Side-chain swaps in a minibinder against a fimbrial protein

The target is a bacterial fimbrial protein.

Target sequence: MRVLLCLLTLVWLPSLSFHADAVDIEVNVTGEIYIPPCVINDNSPIIVRFSDMLTVDVDGQNNAETITVSVYCYAYSGAPYIKLTGSPLSNAPTNVLRTTISYLGIALYMGDSVDNSYPMTLGTGDIGYGYTVTAGLDLLNSGIGVFTFTAVLFTSDVERLQSGPFSASALMSLVYL

Starting binder sequence: MSEFLELFEEFVEEVEEEGGKPSLELLKKYYNRMKELAKENGMALIIHHYDFGPPITPPLPSAEEREEYLEFYEELLNQ

All structures and binding effects described here come from computation, not from measurement.

Mutant 1. The starting binder, our first incumbent, receives p.Ala38Met and p.Ala44Asn. Its helical Ala38 grazes target Leu171, while Ala44, on its strand, rests on target Ile40 and pairs backbones with target Met172. The predicted effect is strongly negative. The binder adopts a different pose, with Asn44 now beside target Val48, Phe50, Phe166 and Ala168. One or both larger side chains may not fit the original arrangement.

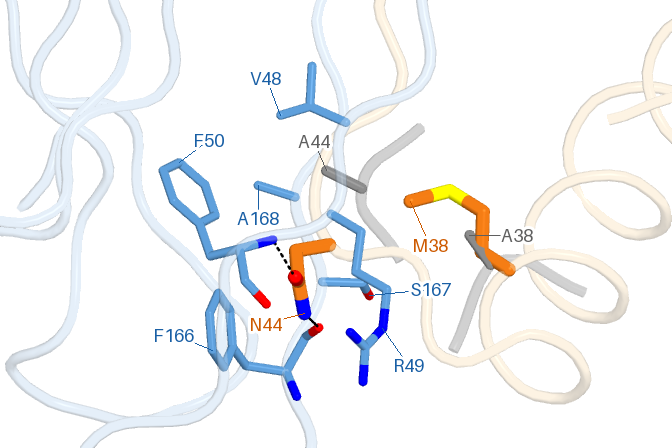
The p.Ala44Asn and p.Ala38Met sites near target Val48, Phe50 and Phe166 to Ala168, with the old binder overlaid on the new pose, old side chains gray, new ones orange and target residues blue. The close-ups each come from a single predicted structure, whose polar contacts are dashed; the description keeps to bonds found in a majority of the models.

Mutant 2. The swaps are p.Leu5Asn, in the first helix against target Thr85 and Gly86, and p.Leu76Val, in the third helix against target Pro45. The predicted effect is neutral, so the incumbent stays. Asn5 hydrogen-bonds to the backbone of target Gly86, and Val76 still reaches the proline. Neither site seems to need a full leucine.

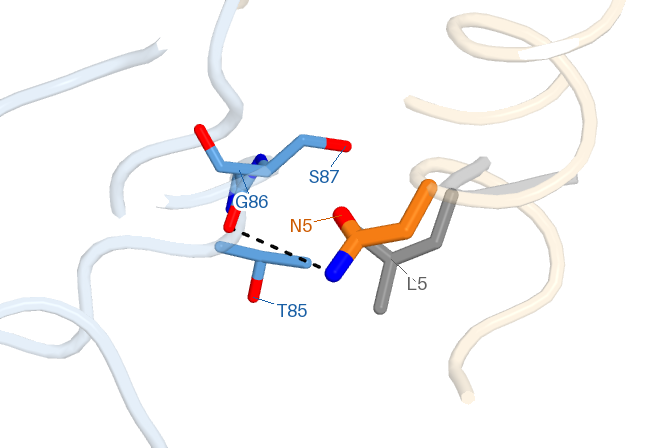
The p.Leu5Asn site with target Thr85, Gly86 and Ser87.

Mutant 3. Both p.Leu45Ile and p.His48Ile lie in the binder's strand. Leu45 touches target Leu171; His48 sits among target Val48, Phe50 and Ile106 and has a hydrogen bond to target Ser167. Here the predicted effect is negative. Both isoleucines keep the packing and strand pairing, but the Ser167 bond goes, and the first helix loses touch with target Thr85. These modest changes do not reveal which swap is responsible.

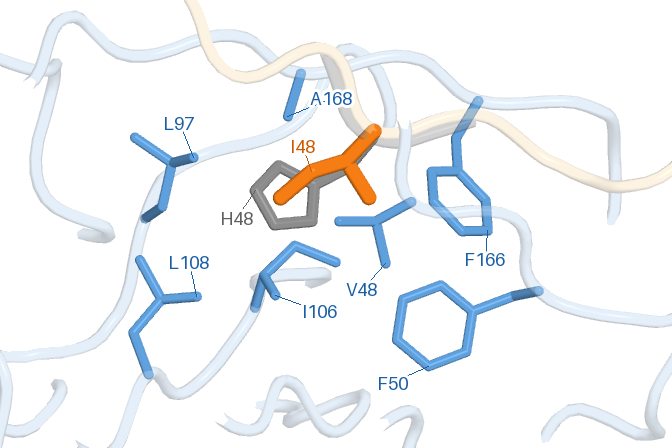
The p.His48Ile site among target Val48, Phe50, Ile106 and Ala168.

Mutant 4. Next come p.Ile47Trp and p.Phe52Val. Binder Ile47 pairs with the backbone of target Ile46 and Val48 and leans on target Ile47, while binder Phe52 touches target Pro165. The predicted effect is negligible, and neither is kept. Trp47 preserves the pairing and adds contact with target Ser169; Val52 only brushes the target. Position 47 probably has room to spare, and the ring at 52 seems to contribute little in this arrangement.

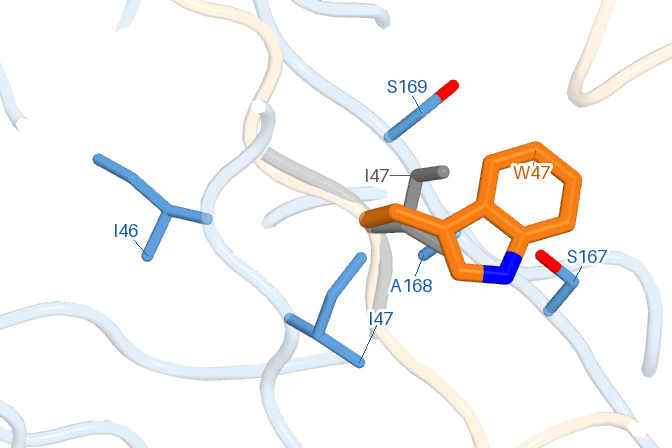
The p.Ile47Trp site beside target Ile46, Ile47 and Ser169.

Mutant 5. This one combines p.Leu45Val with p.Asp51Ser. Binder Leu45 pairs with target Ile46 and covers target Leu171, and binder Asp51 forms a salt bridge with target Arg49. A strongly negative effect is predicted. The pose shifts: Val45 now pairs with target Ala170, and Ser51 hydrogen-bonds to target Phe50 and Asp52. The strand appears to have slipped out of register, though either swap could be the trigger.

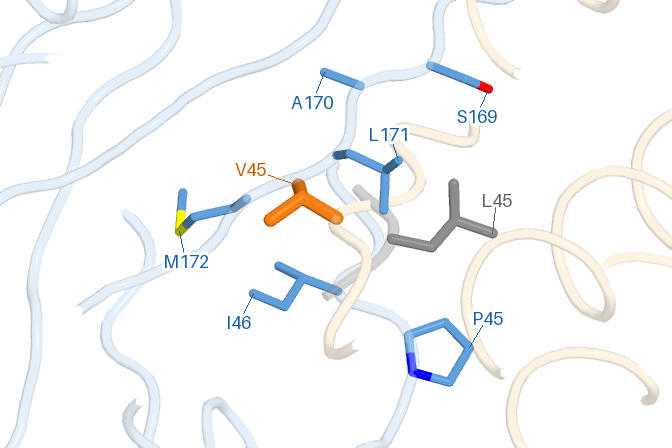
The p.Leu45Val site with target Ile46, Ala170, Leu171 and Met172.

Mutant 6. The helices receive p.Phe11Tyr and p.Leu27Phe. Binder Phe11 lies against target Thr100 and Ser167, and binder Leu27 is just within reach of that serine. The predicted effect is negative. Tyr11 hydrogen-bonds to target Ser167 and Phe27 presses against it, but binder Tyr31 loses its own bond there. The added bulk may crowd a small residue that already has a partner.

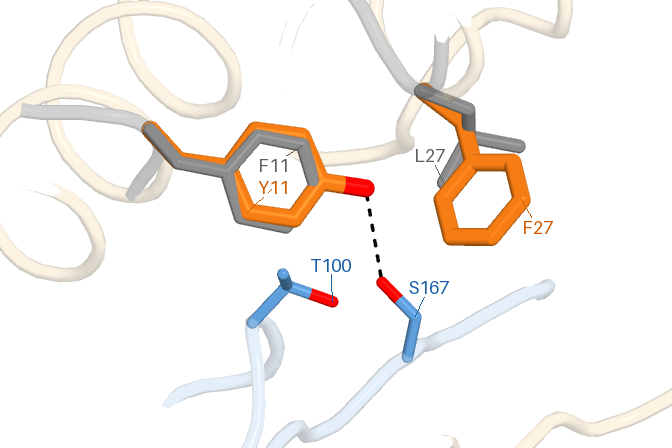
The p.Phe11Tyr and p.Leu27Phe sites with target Thr100 and Ser167.

Mutant 7. The strand takes p.His48Val and p.Tyr50Gly. His48 occupies the hydrophobic site at target Val48, Phe50 and Ile106. Tyr50 lies across target Phe50, Ser51, Asp52 and Phe166, pairing backbones with the last. The predicted effect is strongly positive, and this mutant becomes the incumbent. Val48 keeps the hydrophobic contacts, while Gly50 retains only the backbone bond. Farther along, binder Phe52 now enters a pocket lined by target Met53, Leu54, Val58, Leu104 and Phe166. Removing the tyrosine plausibly lets the strand settle deeper, and valine suits a nonpolar strand site, but their contributions cannot be separated.

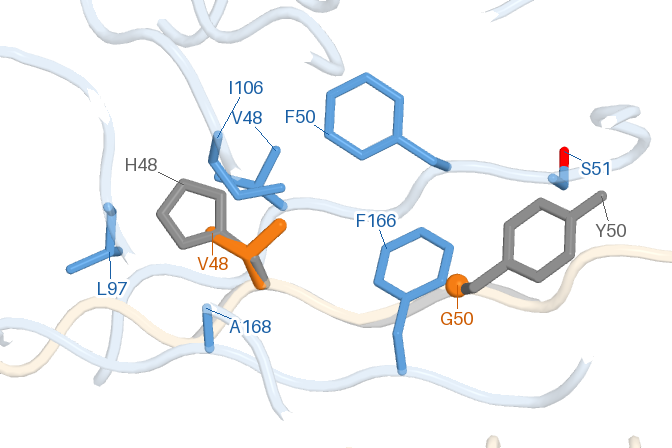
The p.His48Val and p.Tyr50Gly sites with target Val48, Phe50, Ile106 and Phe166.

Mutant 8. The new incumbent receives p.Ala38Asn and p.Arg66Glu. Binder Ala38 scarcely meets target Leu171, and Arg66, in the third helix, sits near the like charge of target Arg49. The predicted effect comes out negative. Glu66 forms a salt bridge with that arginine, but Asn38 puts a polar group against the leucine, and binder Phe8 and Met34 lose contact with target Ser169. As in mutant 1, enlarging residue 38 may disturb how the helices sit.

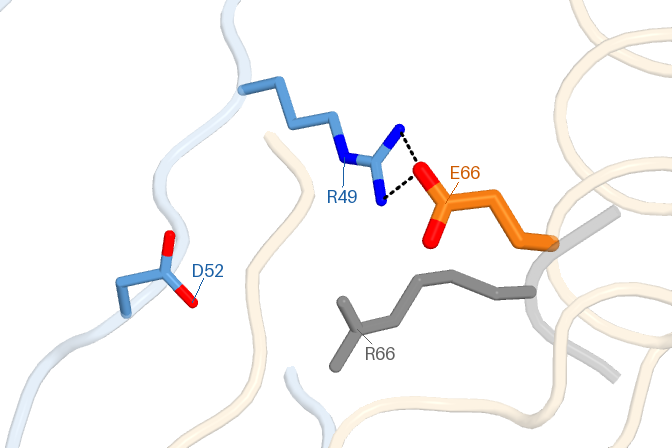
The p.Arg66Glu site with target Arg49 and Asp52.

Mutant 9. In the first helix, p.Ser2Gly changes a residue with no lasting target contact, and p.Glu9Ala changes one that forms a salt bridge with target Arg98. The predicted effect is neutral, leaving the incumbent in place. Neither new residue holds on to the target. The bridge seems dispensable, perhaps because water competes well for charges at an interface edge.

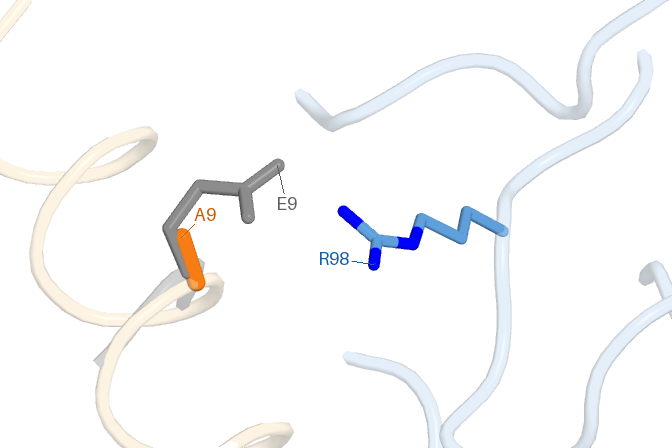
The p.Glu9Ala site with target Arg98.

Mutant 10. The swaps are p.Lys21Asn and p.Phe52Leu. Binder Lys21, in a loop, touches target Pro165. Binder Phe52 fills the pocket around target Met53, Val58, Leu104 and Phe166, reaching target Ile101 and Leu153. The predicted effect is positive, and both swaps pass into the incumbent. Asn21 still touches the proline. Leu52 keeps the central pocket contacts and the backbone bond to target Gly164, gives up target Ile101 and Leu153, and meets target Leu161. A smaller, flexible hydrophobe may fit with less strain, although Asn21 could share the credit.

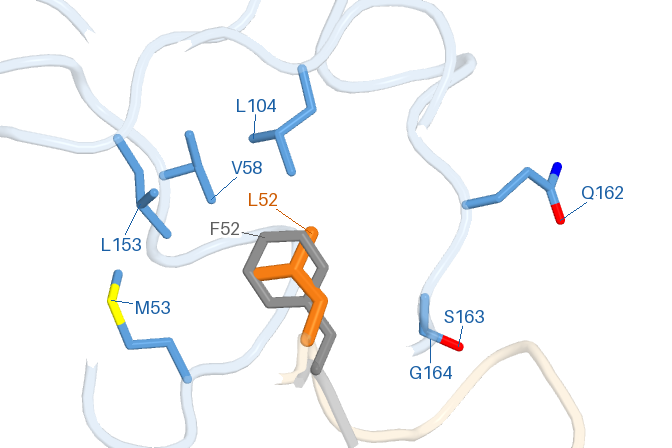
The p.Phe52Leu site among target Met53, Val58, Leu104 and Leu153.

Mutant 11. Here p.Leu37Ile and p.Leu70Lys alter helical residues that have no consistent contact with the target. The predicted effect is negligible, and the incumbent stands. Ile37 just brushes target Leu171 and Lys70 stays clear, so both positions are probably too peripheral to matter much.

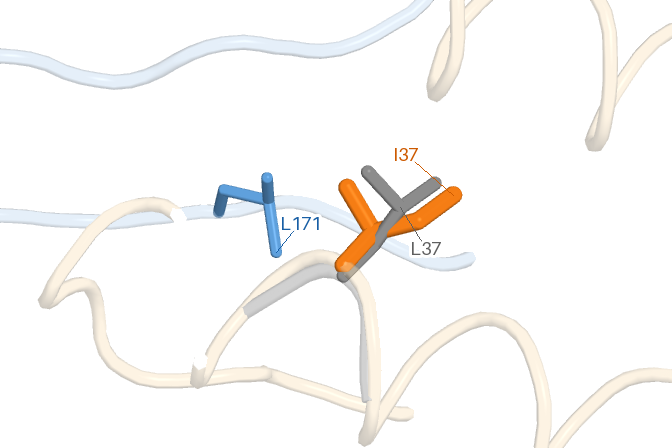
The p.Leu37Ile site with target Leu171.

Mutant 12. The loop after the strand takes p.Gly53Leu and p.Leu60Lys. Binder Gly53 pairs backbones with target Met53, and binder Leu60 skims target Asp52. The predicted effect is neutral, so neither is retained. Leu53 adds contact with target Asp52 and Leu54 and a backbone bond to target Thr55, while Lys60 finds no stable partner. Binder Leu52 loses contact with target Val58, which may offset the additions.

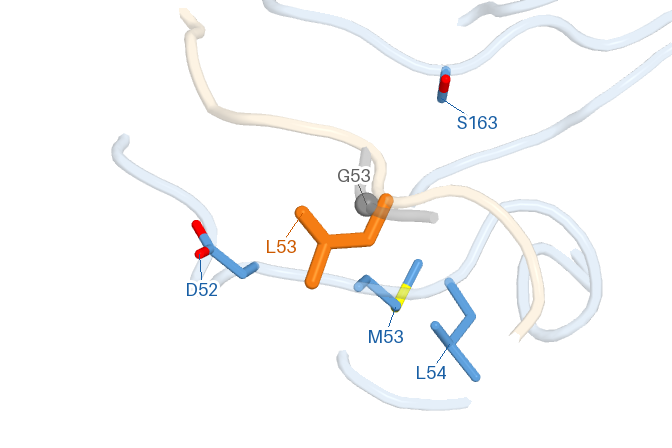
The p.Gly53Leu site with target Asp52, Met53 and Leu54.

Mutant 13. Two strand residues shrink through p.Ile47Val and p.His49Ala. Their side chains touch target Ile47 and Arg49 respectively, and their backbones pair with target Ile46, Val48 and Phe50. No appreciable effect is predicted, and the incumbent remains. The pairing survives, though Ala49 no longer reaches the arginine. Together with mutant 4, this suggests that these positions work mainly through their backbones.

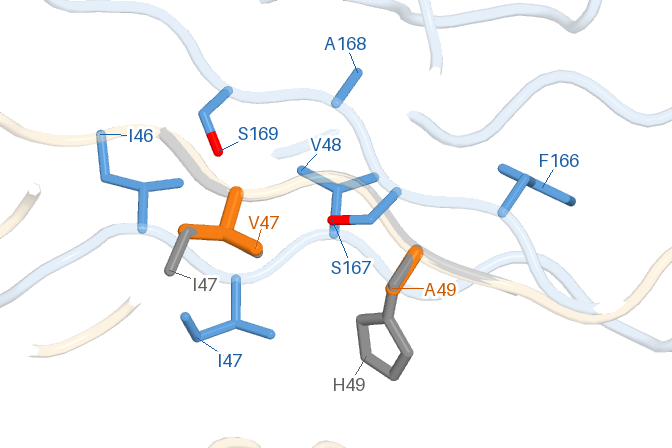
The p.Ile47Val and p.His49Ala sites with target Ile46, Ile47, Val48 and Phe166.

Mutant 14. This mutant pairs p.Phe4Ile with p.Gly50Tyr. Binder Phe4 covers target Ser169, Ala170 and Leu171, while binder Gly50 offers only its backbone bond to target Phe166. The predicted effect is strongly negative. Ile4 keeps the leucine and gains target Thr85, but loses the serine and alanine. Tyr50 recovers its old contacts and adds hydrogen bonds to target Ser51 and Asp52. The result fits the idea from mutant 7 that bulk at 50 obstructs the strand, although losing the ring at 4 may also hurt.

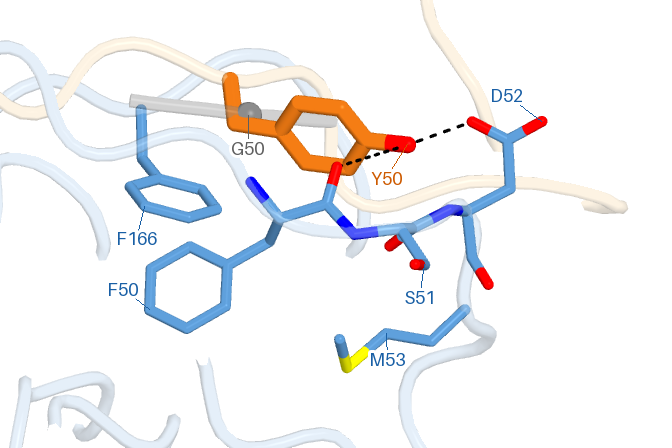
The p.Gly50Tyr site with target Phe50, Ser51, Asp52 and Phe166.

Mutant 15. The swaps p.Ala44Asn and p.Asp51Glu fall near opposite ends of the strand. Binder Ala44 meets target Ile40 and Met172; binder Asp51 now pairs with target Met53, touches target Pro165 and lies near the like charge of target Asp52. The predicted effect is neutral, and the incumbent holds. Asn44 adds hydrogen bonds to the backbone of target Ile40 and Ser44, while Glu51 remains near the aspartate. That asparagine is tolerated here points toward Met38 as the problem in mutant 1, though the background differs.

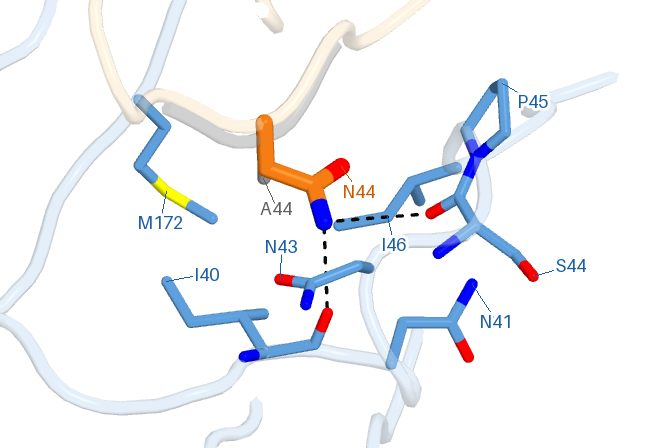
The p.Ala44Asn site with target Ile40, Ser44, Ile46 and Met172.

Mutant 16. The swaps are p.Phe8Leu and p.Ala44Lys. Binder Phe8 spans target Ser87, Arg98, Thr99, Ala168 and Ser169, and binder Ala44 sits on target Ile40. Again the predicted effect is neutral, and neither is adopted. Leu8 touches only target Gly86, while Lys44 hydrogen-bonds to the backbone of target Ile40, Asp42 and Ser44. Either both sites are tolerant or a gain at one masks a loss at the other.

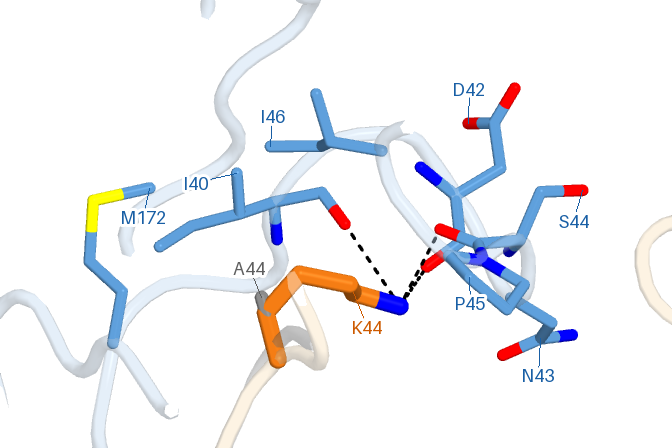
The p.Ala44Lys site with target Ile40, Asp42, Ser44 and Ile46.

The best design overall is mutant 10, which carries p.Lys21Asn, p.His48Val, p.Tyr50Gly and p.Phe52Leu. Its modelled interface is confident, and its predicted effect relative to the start is strongly positive.

Final binder sequence: MSEFLELFEEFVEEVEEEGGNPSLELLKKYYNRMKELAKENGMALIIVHGDLGPPITPPLPSAEEREEYLEFYEELLNQ

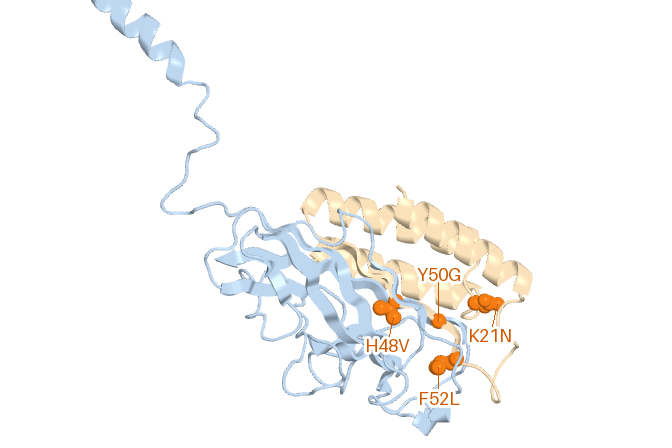
The whole final complex, with the target pale blue, the binder pale orange and the side chains that differ from the start as orange spheres.

For this target, the predictions favor a binder strand, residues 44 to 53, held by backbone pairing between target Ile46 to Met53 on one side and target Gly164 to Met172 on the other. Along that strand, the favored pattern is a hydrophobe at 46 against target Ile46 and Met172, a compact valine at 48, glycine at 50, and leucine at 52 in the pocket around target Val58, Leu104 and Phe166. Binder positions 44, 47 and 49 accept varied side chains. Binder Phe4 and Phe11 add nonpolar cover from the first helix, and Tyr31 supplies a hydrogen bond to target Ser167.

The predictions argue against tyrosine at binder position 50, larger residues at 38, beta-branched replacements for Leu45 and extra bulk around target Ser167, with the caution that each was tried alongside another swap. Added salt bridges and hydrogen bonds bring no dependable predicted gain; a well-seated strand with snug hydrophobic side chains appears to matter more.